The starting design is an antibody Fv, modelled against the FAD assembly factor SdhE from Alphaproteobacteria.

Target: MTLDHMRLPGNRQAGGKMEEHEERLRKLRMRSWRRGIKEMDLILGPFSDSEIEAMSPADLDLYEVLLNENDQDLYPWITARFSGNHPGPEQFSALLDRVADFARDRLAKKN

Starting design: VH: QVQLQESGPGLVAPSQSLSITCTVSGFSLTKSTYNWVRQPPGKGLEWLGMILILGLILYNSALKSRLSISKDNSKSQVFLKMNSLHTDDTARYYCARVQRADSDYWGQGTTVTVSS VL: DIVLTQSPASLSASVGETVTITCRASGNIPFAVAWYQQKQGKSPQLLVYYTDILFDGVPSRFSGSGSGTQYSLKINSLQPDDFGSYYCQHEYLDETFGGGTKLEIK

Modelled complex:
């Protein structure tokens, strides 16, 4: 349960796809920023803030499924790509490449 | 129960290096991110860098050429090294364990004075 | 690099008043803002993270808000224990702090 629900405004009109989409994006950003380890916050959080609004519906669905994976799996899947290796499930391969490309430049600047 | 305690040299000459050790007790070093923050006398907080759970290290970009952060899990210690000291590096240096939604622990800090 | 500018730099207020401290970012930092309190001679303590999530044990009279480049910390019904310095921090690109706001008793 994210805290975003607790700060929602009063009653809304039912059925708006735009409102439903915006709420989905907000929940996905929160799930991206509140990981079990800080390393994953710094990888997924900024990626979500920058990239998910423009994703196709299919890519957004896949991103949501990726967020269900454990950080112990996600971290090596993503960071191995910094060295040219591409581990992890094939269904995530292109998405993991995209996440890794986004993270590499950011983390290299700070490292 | 969790305690962080910084120890450092106190007084250091310009152009030398400082090394500060953060000793952690009451918690496993391998399960937390550790930050280094400093505060010059009468001034605000300045983030120096952090060492993350899986070993990623991030630095304040303005200072990164002079900083080194490391840890020794077997000794429950986190280390800060800063080279090429200036008098402007005079400050209270803190280590902090910050785990969002869980806990926020800071050491009491150690003062380092850079003076001829 | 993103620079955080806090205002005001100092503020005098009486017990029972409501105050607002602001933090302006030089670039967009969507929701990745934390607020710290530091009492004289003590280490900083986390109050708020991710714009408006209160850290455990923080009284509900503290609240955070904002988006984009403008963020605020509001303190309702000031108590004697609230006087001290306040810092915003962004978590978007690095962990940079704002310059601080000193809150003094009037």
């Amino acid at each position: 349960m994210t805290l975003d629900h607790m700060r929602l405004p009063g009653n809304r009109q039912a059925g708006g796809k735009m409102e439903e989409h915006e709420e989905r994006l907000r929940k996905l950003r929160m799930r991206s920023w509140r990981r079990g380890i800080k390393e994953m916050d710094l990888i997924l959080g900024p990626f979500s803030d920058s990239e998910i609004e423009a994703m196709s519906p299919a890519d957004l669905d896949l991103y949501e499924v990726l967020l269900n994976e454990n950080d112990q799996d996600l971290y090596p899947w993503i960071t191995a790509r910094f060295s040219g290796n591409h581990p992890g499930p094939e269904q995530f391969s292109a998405l993991l490449d995209r996440v890794a490309d986004f993270a590499r430049d950011r983390l290299a600047k700070k490292n | 129960q969790v305690q962080l305690q910084e120890s450092g040299p106190g007084l250091v000459a310009p152009s030398q290096s400082l090394s500060i050790t953060c000793t952690v007790s009451g918690f496993s070093l391998t399960k937390s991110t550790y930050n280094w923050v400093r505060q010059p006398p009468g001034k605000g907080l300045e983030w120096l860098g952090m060492i993350l759970i899986l070993g990623l290290i991030l630095y304040n970009s303005a200072l990164k050429s002079r900083l080194s952060i490391s840890k020794d899990n077997s000794k429950s210690q986190v280390f800060l090294k800063m080279n090429s000291l200036h008098t402007d590096d005079t400050a209270r240096y803190y280590c902090a364990r910050v785990q969002r939604a869980d806990s926020d622990y800071w050491g009491q800090g150690t003062t380092v004075t850079v003076s001829s | 690099d993103i620079v955080l500018t806090q205002s005001p730099a100092s503020l005098s207020a009486s017990v029972g008043e409501t105050v607002t401290i602001t933090c302006r970012a030089s670039g967009n930092i969507p929701f990745a803002v934390a607020w710290y309190q530091q009492k004289q001679g003590k280490s900083p303590q986390l109050l708020v993270y991710y714009t408006d999530i209160l850290f455990d044990g923080v009284p509900s009279r503290f609240s955070g808000s904002g988006s984009g480049t403008q963020y605020s910390l509001k303190i309702n019904s000031l108590q004697p224990d609230d006087f001290g310095s306040y810092y915003c921090q962004h978590e978007y690109l690095d962990e940079t702090f704002g310059g601080g706001t000193k809150l003094e008793i009037k």

Numbering is sequential along each chain. Binder residues are marked HC (heavy chain) or LC (light chain), and unmarked residues belong to the target. All structures and binding effects here are computed, and none has been measured.

The Fv sits on a largely helical surface. CDR-H2 lies against Ile37, Lys38 and Glu39 and reaches Tyr75 and Leu107. LC Glu91 and LC Glu95 form salt bridges with Lys38, while LC Ala32, LC Tyr50 and LC Tyr92 surround Trp33. This design is the first reference, meaning the best so far, on which each variant is built.

## Variant 1: CDR-H2 and CDR-L2

If you make HC p.Leu52Pro, p.Ile53Leu and p.Gly55Leu with LC p.Ile53Thr, predicted binding goes down. In the reference, HC Leu52 rests on Lys38 and Glu39, and the HC Ile53 backbone hydrogen-bonds to Glu39. Proline might distort this loop, but the variant has no reliable pose to inspect.

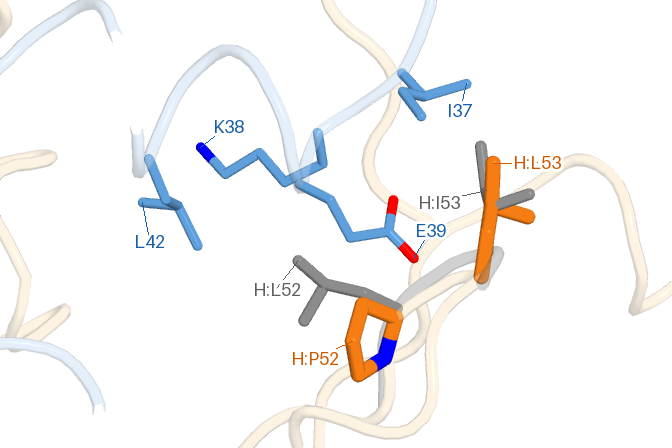
HC p.Ile53Leu and p.Leu52Pro are overlaid on the reference pose, with old side chains gray, new ones orange and target Ile37, Lys38, Glu39 and Leu42 blue. Here and below, any dashes link polar atoms that lie close in one sampled model; only those that persist from model to model count as bonds in the text.

## Variant 2: HC 52 and LC 91

On this prediction, HC p.Leu52Asn with LC p.Glu91Trp would make binding much weaker. Both original residues engage Lys38, one by packing and one by charge. Removing both is a plausible cause, although the new pose is too uncertain to tell.

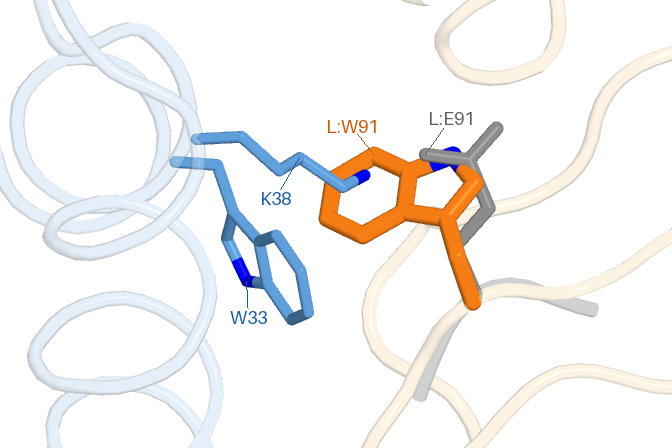
LC p.Glu91Trp is overlaid on the reference pose beside Trp33 and Lys38.

## Variant 3: HC 52 and the light chain

Think of HC p.Leu52Pro with LC p.Ile53Leu, p.Tyr92Arg and p.Leu93Pro as a large predicted downgrade. The ring of LC Tyr92, which lies against Trp33 and Pro46, is removed, and two loops acquire prolines. The variant cannot be placed with confidence, so the cause stays open.

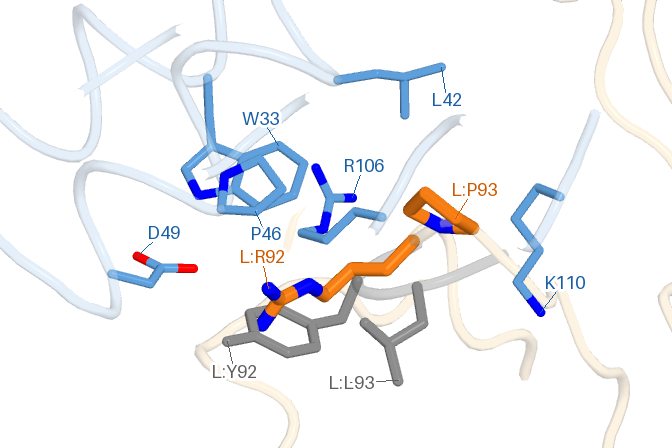
LC p.Tyr92Arg and p.Leu93Pro are overlaid on the reference pose near Trp33, Pro46 and Arg106.

## Variant 4: LC 32 and 53

The predicted effect of LC p.Ala32Arg with p.Ile53Glu is an improvement. LC Arg32 keeps alanine's contact with Trp33 and adds a salt bridge to Asp41, despite approaching the positive Arg34. LC Glu53 leaves Met30 and only grazes His5. The salt bridge is a likely contributor, but the mutations are not separated. Both enter the reference.

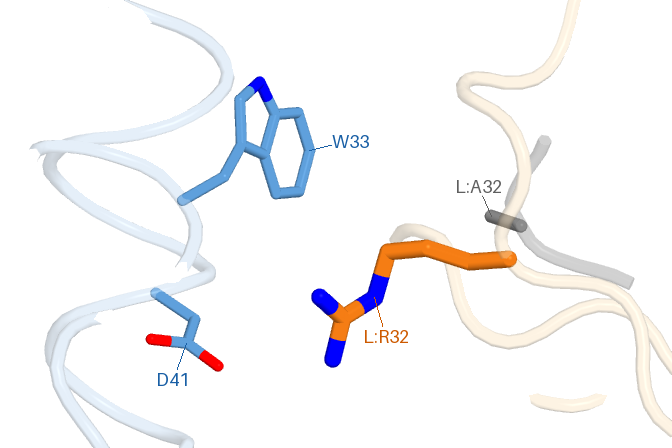
LC p.Ala32Arg is shown with Trp33 and Asp41, the old binder overlaid on the new pose.

## Variant 5: HC 54

Carrying HC p.Leu54Val, the binder is predicted to bind worse than the reference. The leucine touches Ile37, Glu39 and Tyr75, and its backbone bonds to Glu39. Valine sits instead on Thr79 and Phe82 in a shifted pose, and HC Gly55 and HC Leu56 also lose backbone bonds to Glu39. The new packing apparently does not compensate.

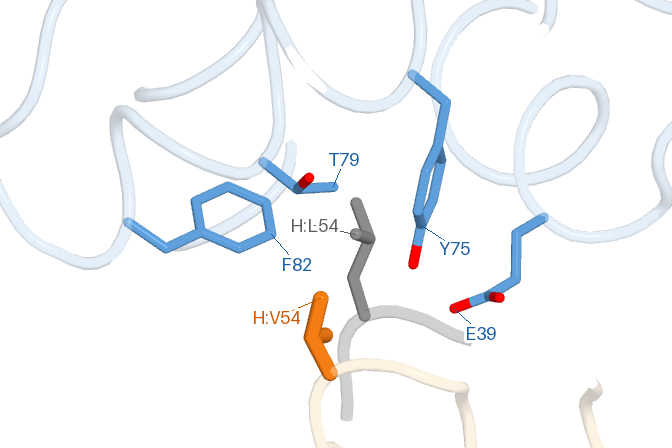
HC p.Leu54Val is shown with Glu39, Tyr75, Thr79 and Phe82, the old binder overlaid on the new pose.

## Variant 6: HC 56 and 98, LC 31 and 93

If you make HC p.Leu56Thr and p.Val98Leu with LC p.Phe31Asp and p.Leu93Tyr, predicted binding drops sharply. LC Tyr93 adds a hydrogen bond to Arg106, but HC Thr56 loses the backbone bond to Glu39, and LC Asp31 lacks phenylalanine's contact with Arg7. HC 98 has no stable contact either way. The pose moves, and no single mutation can be blamed.

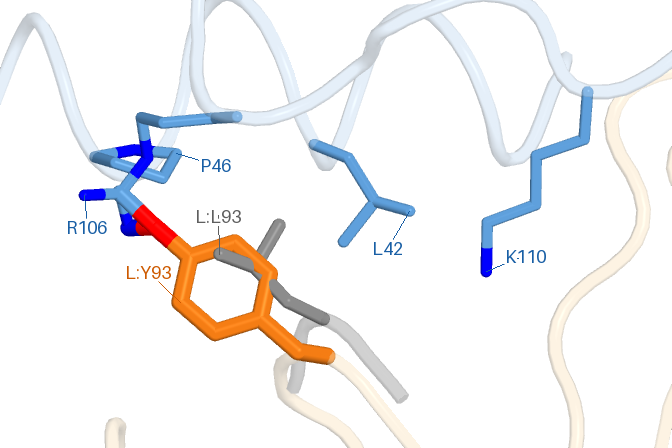
LC p.Leu93Tyr is shown with Leu42, Pro46, Arg106 and Lys110.

## Variant 7: HC 52 and LC 31

On this prediction, HC p.Leu52Phe with LC p.Phe31Met would weaken binding. HC Phe52 trades Lys38 for Leu42, and LC Met31 finds no lasting partner. As the pose shifts, HC Leu54 loses Ile37 and Glu39, suggesting that the larger ring may displace its loop.

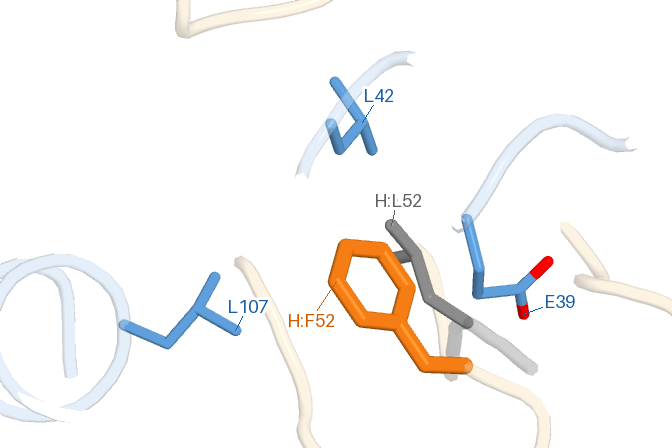
HC p.Leu52Phe is shown with Glu39, Leu42 and Leu107, the old binder overlaid on the new pose.

## Variant 8: HC 100 and LC 30, 91 and 93

Think of HC p.Arg100Tyr with LC p.Pro30Val, p.Glu91Asp and p.Leu93Tyr as a large predicted upgrade. The pose shifts. HC Tyr100 makes a backbone-to-backbone bond with Lys38, where arginine had no stable contact, and LC Asp91 turns a marginal touch on that lysine into a salt bridge. Position LC 93 moves from Arg106 to Trp33, Pro46 and Asp49, hydrogen-bonding to the last, while LC Val30 gives up Trp33.

Since LC Tyr93 also appears in variant 6, its value may depend on its surroundings. All four mutations enter the reference and share the credit.

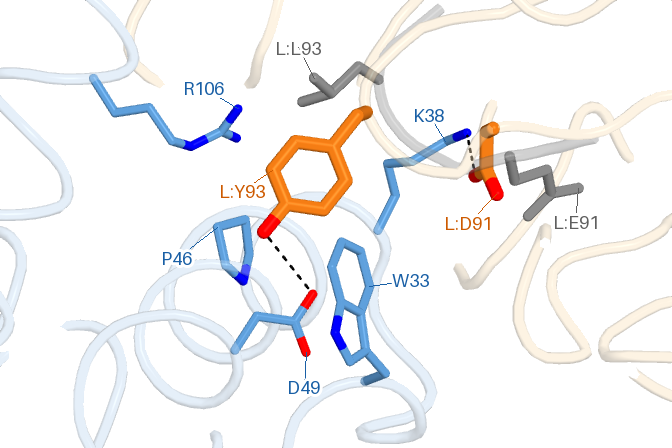
LC p.Leu93Tyr and p.Glu91Asp are shown with Trp33, Lys38, Pro46 and Asp49, the old binder overlaid on the new pose.

## Variant 9: HC 98

The predicted effect of HC p.Val98Leu is a large reduction. Valine now rests against Lys38, whereas leucine holds no contact. The pose changes, separating HC Leu54 from Thr79 and LC Phe31 from Trp33. The base of CDR-H3 may have little room for a longer side chain.

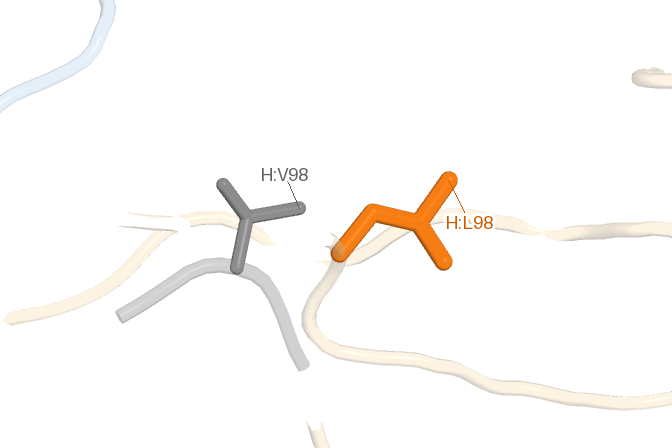
HC p.Val98Leu is shown with the old binder overlaid on the new pose and no target residue close enough to draw.

## Variant 10: HC 54

Carrying HC p.Leu54Ile, the binder is predicted to bind better than the reference. Isoleucine drops Tyr75, keeps Thr79 and Phe82, and restores the backbone bond to Glu39. Valine is also beta-branched, so branching alone seems insufficient. Isoleucine's extra carbon may let it pack while the backbone reaches Glu39. It joins the reference.

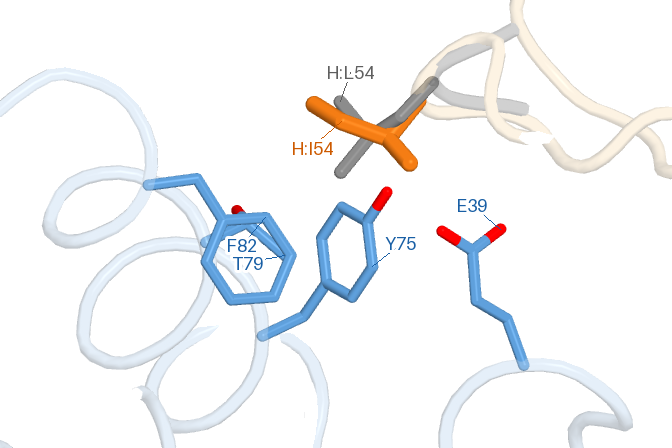
HC p.Leu54Ile is shown with Glu39, Tyr75, Thr79 and Phe82.

## Variant 11: HC 53

If you make HC p.Ile53Asn, predicted binding stays about the same. Asparagine keeps the backbone bond to Glu39 and exchanges packing on that residue for a hydrogen bond to Tyr75. The trade appears even, and the reference is unchanged.

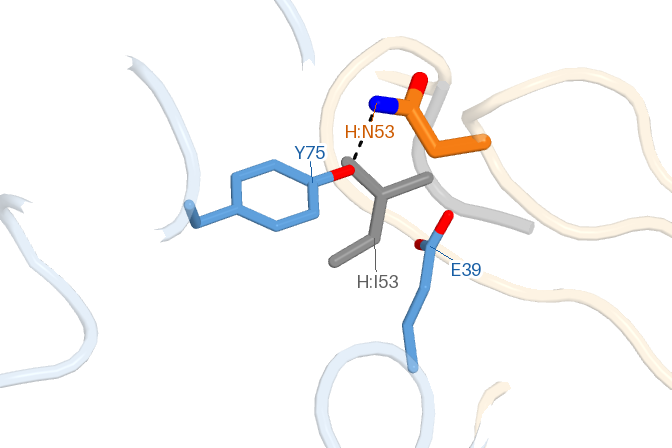
HC p.Ile53Asn is shown with Glu39 and Tyr75.

## Variant 12: HC 53

On this prediction, HC p.Ile53Arg would make little difference to binding. Arginine retains both Glu39 contacts and adds packing on Tyr75, without forming a salt bridge. Three dissimilar side chains perform alike, suggesting that the backbone bond matters most here. HC Ile53 stays.

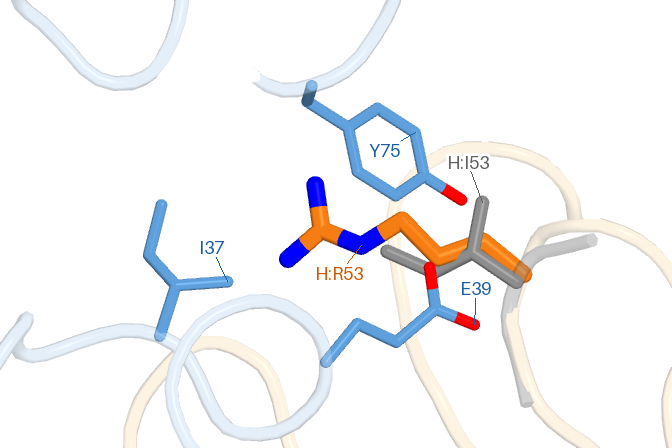
HC p.Ile53Arg is shown with Ile37, Glu39 and Tyr75.

## Variant 13: CDR-H2 and LC 31

Think of HC p.Leu52Gly, p.Ile54Val and p.Ile57Thr with LC p.Phe31Leu as a large predicted downgrade. HC Gly52 loses Leu107, and HC Val54 loses Glu39 and Phe82. LC Leu31 only brushes Arg34, where phenylalanine covered Met30, Trp33 and Arg34. These smaller side chains probably give up more than the new backbone bonds to Tyr75 and Asn111 repay.

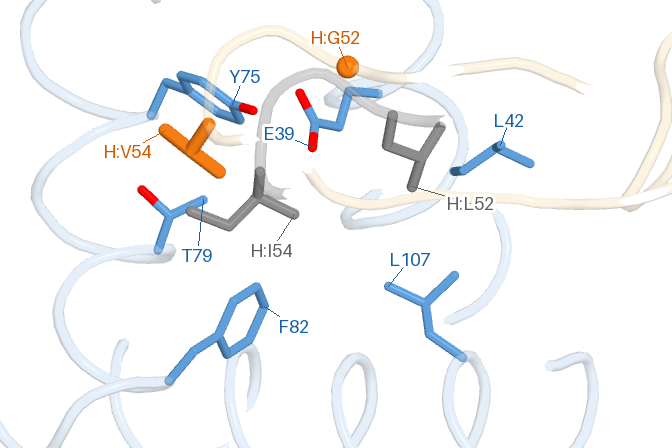
HC p.Ile54Val and p.Leu52Gly are shown with Glu39, Tyr75, Thr79, Phe82 and Leu107.

## Variant 14: HC 52, 54 and 100, LC 50

The predicted effect of HC p.Leu52Trp, p.Ile54Val and p.Tyr100Phe with LC p.Tyr50Lys is a reduction. HC Trp52 adds Leu42 and Ile43, and LC Lys50 salt-bridges to Asp41, but loses tyrosine's packing on Arg34 and Gly36. HC Val54 and HC Phe100 lack the backbone bonds to Glu39 and Lys38, respectively. Those losses may outweigh the gains.

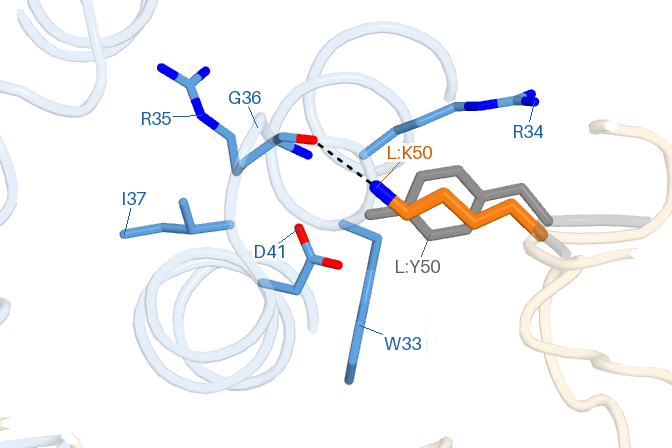
LC p.Tyr50Lys is shown with Arg34, Arg35, Gly36 and Asp41.

## Variant 15: HC 54 and 101

Carrying HC p.Ile54Phe and p.Ala101Arg, the binder is predicted to bind far worse than the reference. HC Phe54 loses Glu39 and Phe82. Where alanine hardly met the target, HC Arg101 salt-bridges to Asp41 but approaches Arg34, and LC Phe31 loses Trp33 and Arg34. Crowding or repulsion could be responsible, though neither mutation is tested alone.

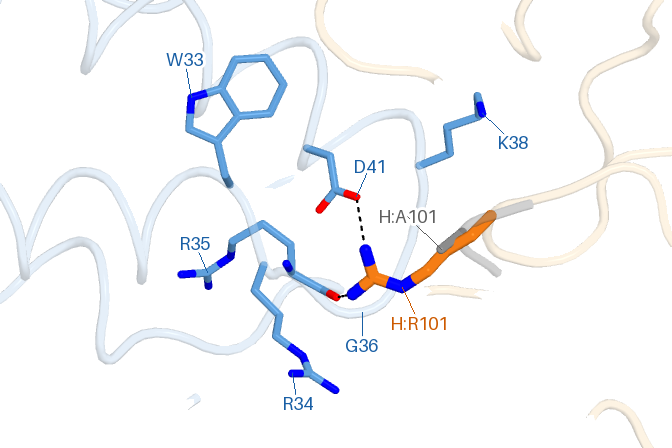
HC p.Ala101Arg is shown with Arg34, Arg35, Lys38 and Asp41.

## Variant 16: HC 52 and LC 31

If you make HC p.Leu52Tyr with LC p.Phe31Val, predicted binding falls steeply. HC Tyr52 trades Glu39 for Leu42, and LC Val31 keeps none of phenylalanine's contacts. Backbone bonds from HC Ile53 to Glu39 and HC Tyr100 to Lys38 also disappear, so the damage seems to spread beyond the mutated sites.

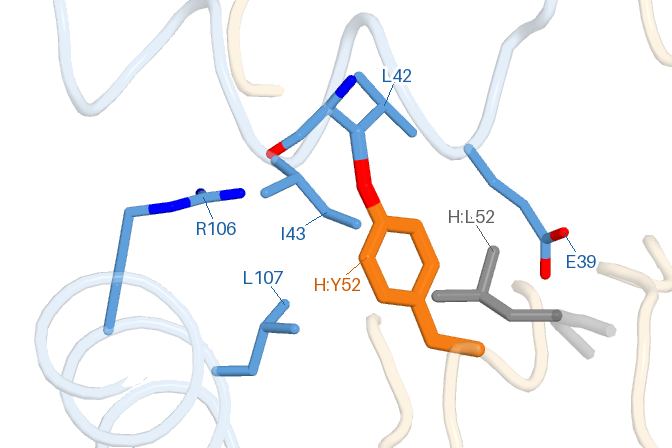
HC p.Leu52Tyr is shown with Glu39, Leu42 and Leu107.

## The final design

The best design is variant 10, with a confidently modelled interface and predicted binding far better than the start. It carries HC p.Leu54Ile and p.Arg100Tyr, with LC p.Pro30Val, p.Ala32Arg, p.Ile53Glu, p.Glu91Asp and p.Leu93Tyr.

Final design: VH: QVQLQESGPGLVAPSQSLSITCTVSGFSLTKSTYNWVRQPPGKGLEWLGMILIIGLILYNSALKSRLSISKDNSKSQVFLKMNSLHTDDTARYYCARVQYADSDYWGQGTTVTVSS VL: DIVLTQSPASLSASVGETVTITCRASGNIVFRVAWYQQKQGKSPQLLVYYTDELFDGVPSRFSGSGSGTQYSLKINSLQPDDFGSYYCQHDYYDETFGGGTKLEIK

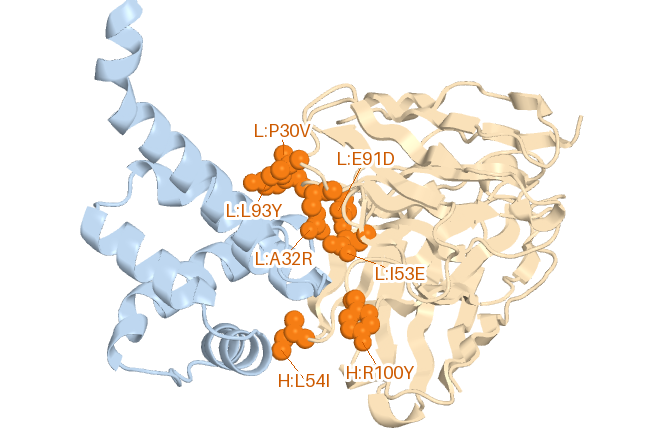
The final complex is shown with the target pale blue, the binder pale orange and side chains that differ from the start as orange spheres.

The predictions favor a binder that holds Lys38 and Glu39 from several sides. Lys38 takes acidic side chains at LC 91 and LC 95, a compact valine at HC 98 and the backbone of HC Tyr100. Glu39 takes backbone bonds from HC 53, which tolerates varied side chains, and HC 54, where isoleucine also fits against Thr79 and Phe82.

Around this center, the models favor aromatic residues at LC 31, 50, 92 and 93, covering Trp33 and its surroundings. LC Arg32 pairs with Asp41, and LC Asp52 and LC Glu53 pair with Arg34. HC Leu52 and HC Leu56 cover Leu107.

The clearest things to avoid are leucine at HC 98 and valine at HC 54, each predicted to weaken binding alone. Every variant replacing HC Leu52 or LC Phe31 also fares worse, though always alongside other mutations. In these predictions, extra bulk or a new salt bridge is a poor trade when the backbone bonds to Lys38 or Glu39 are lost.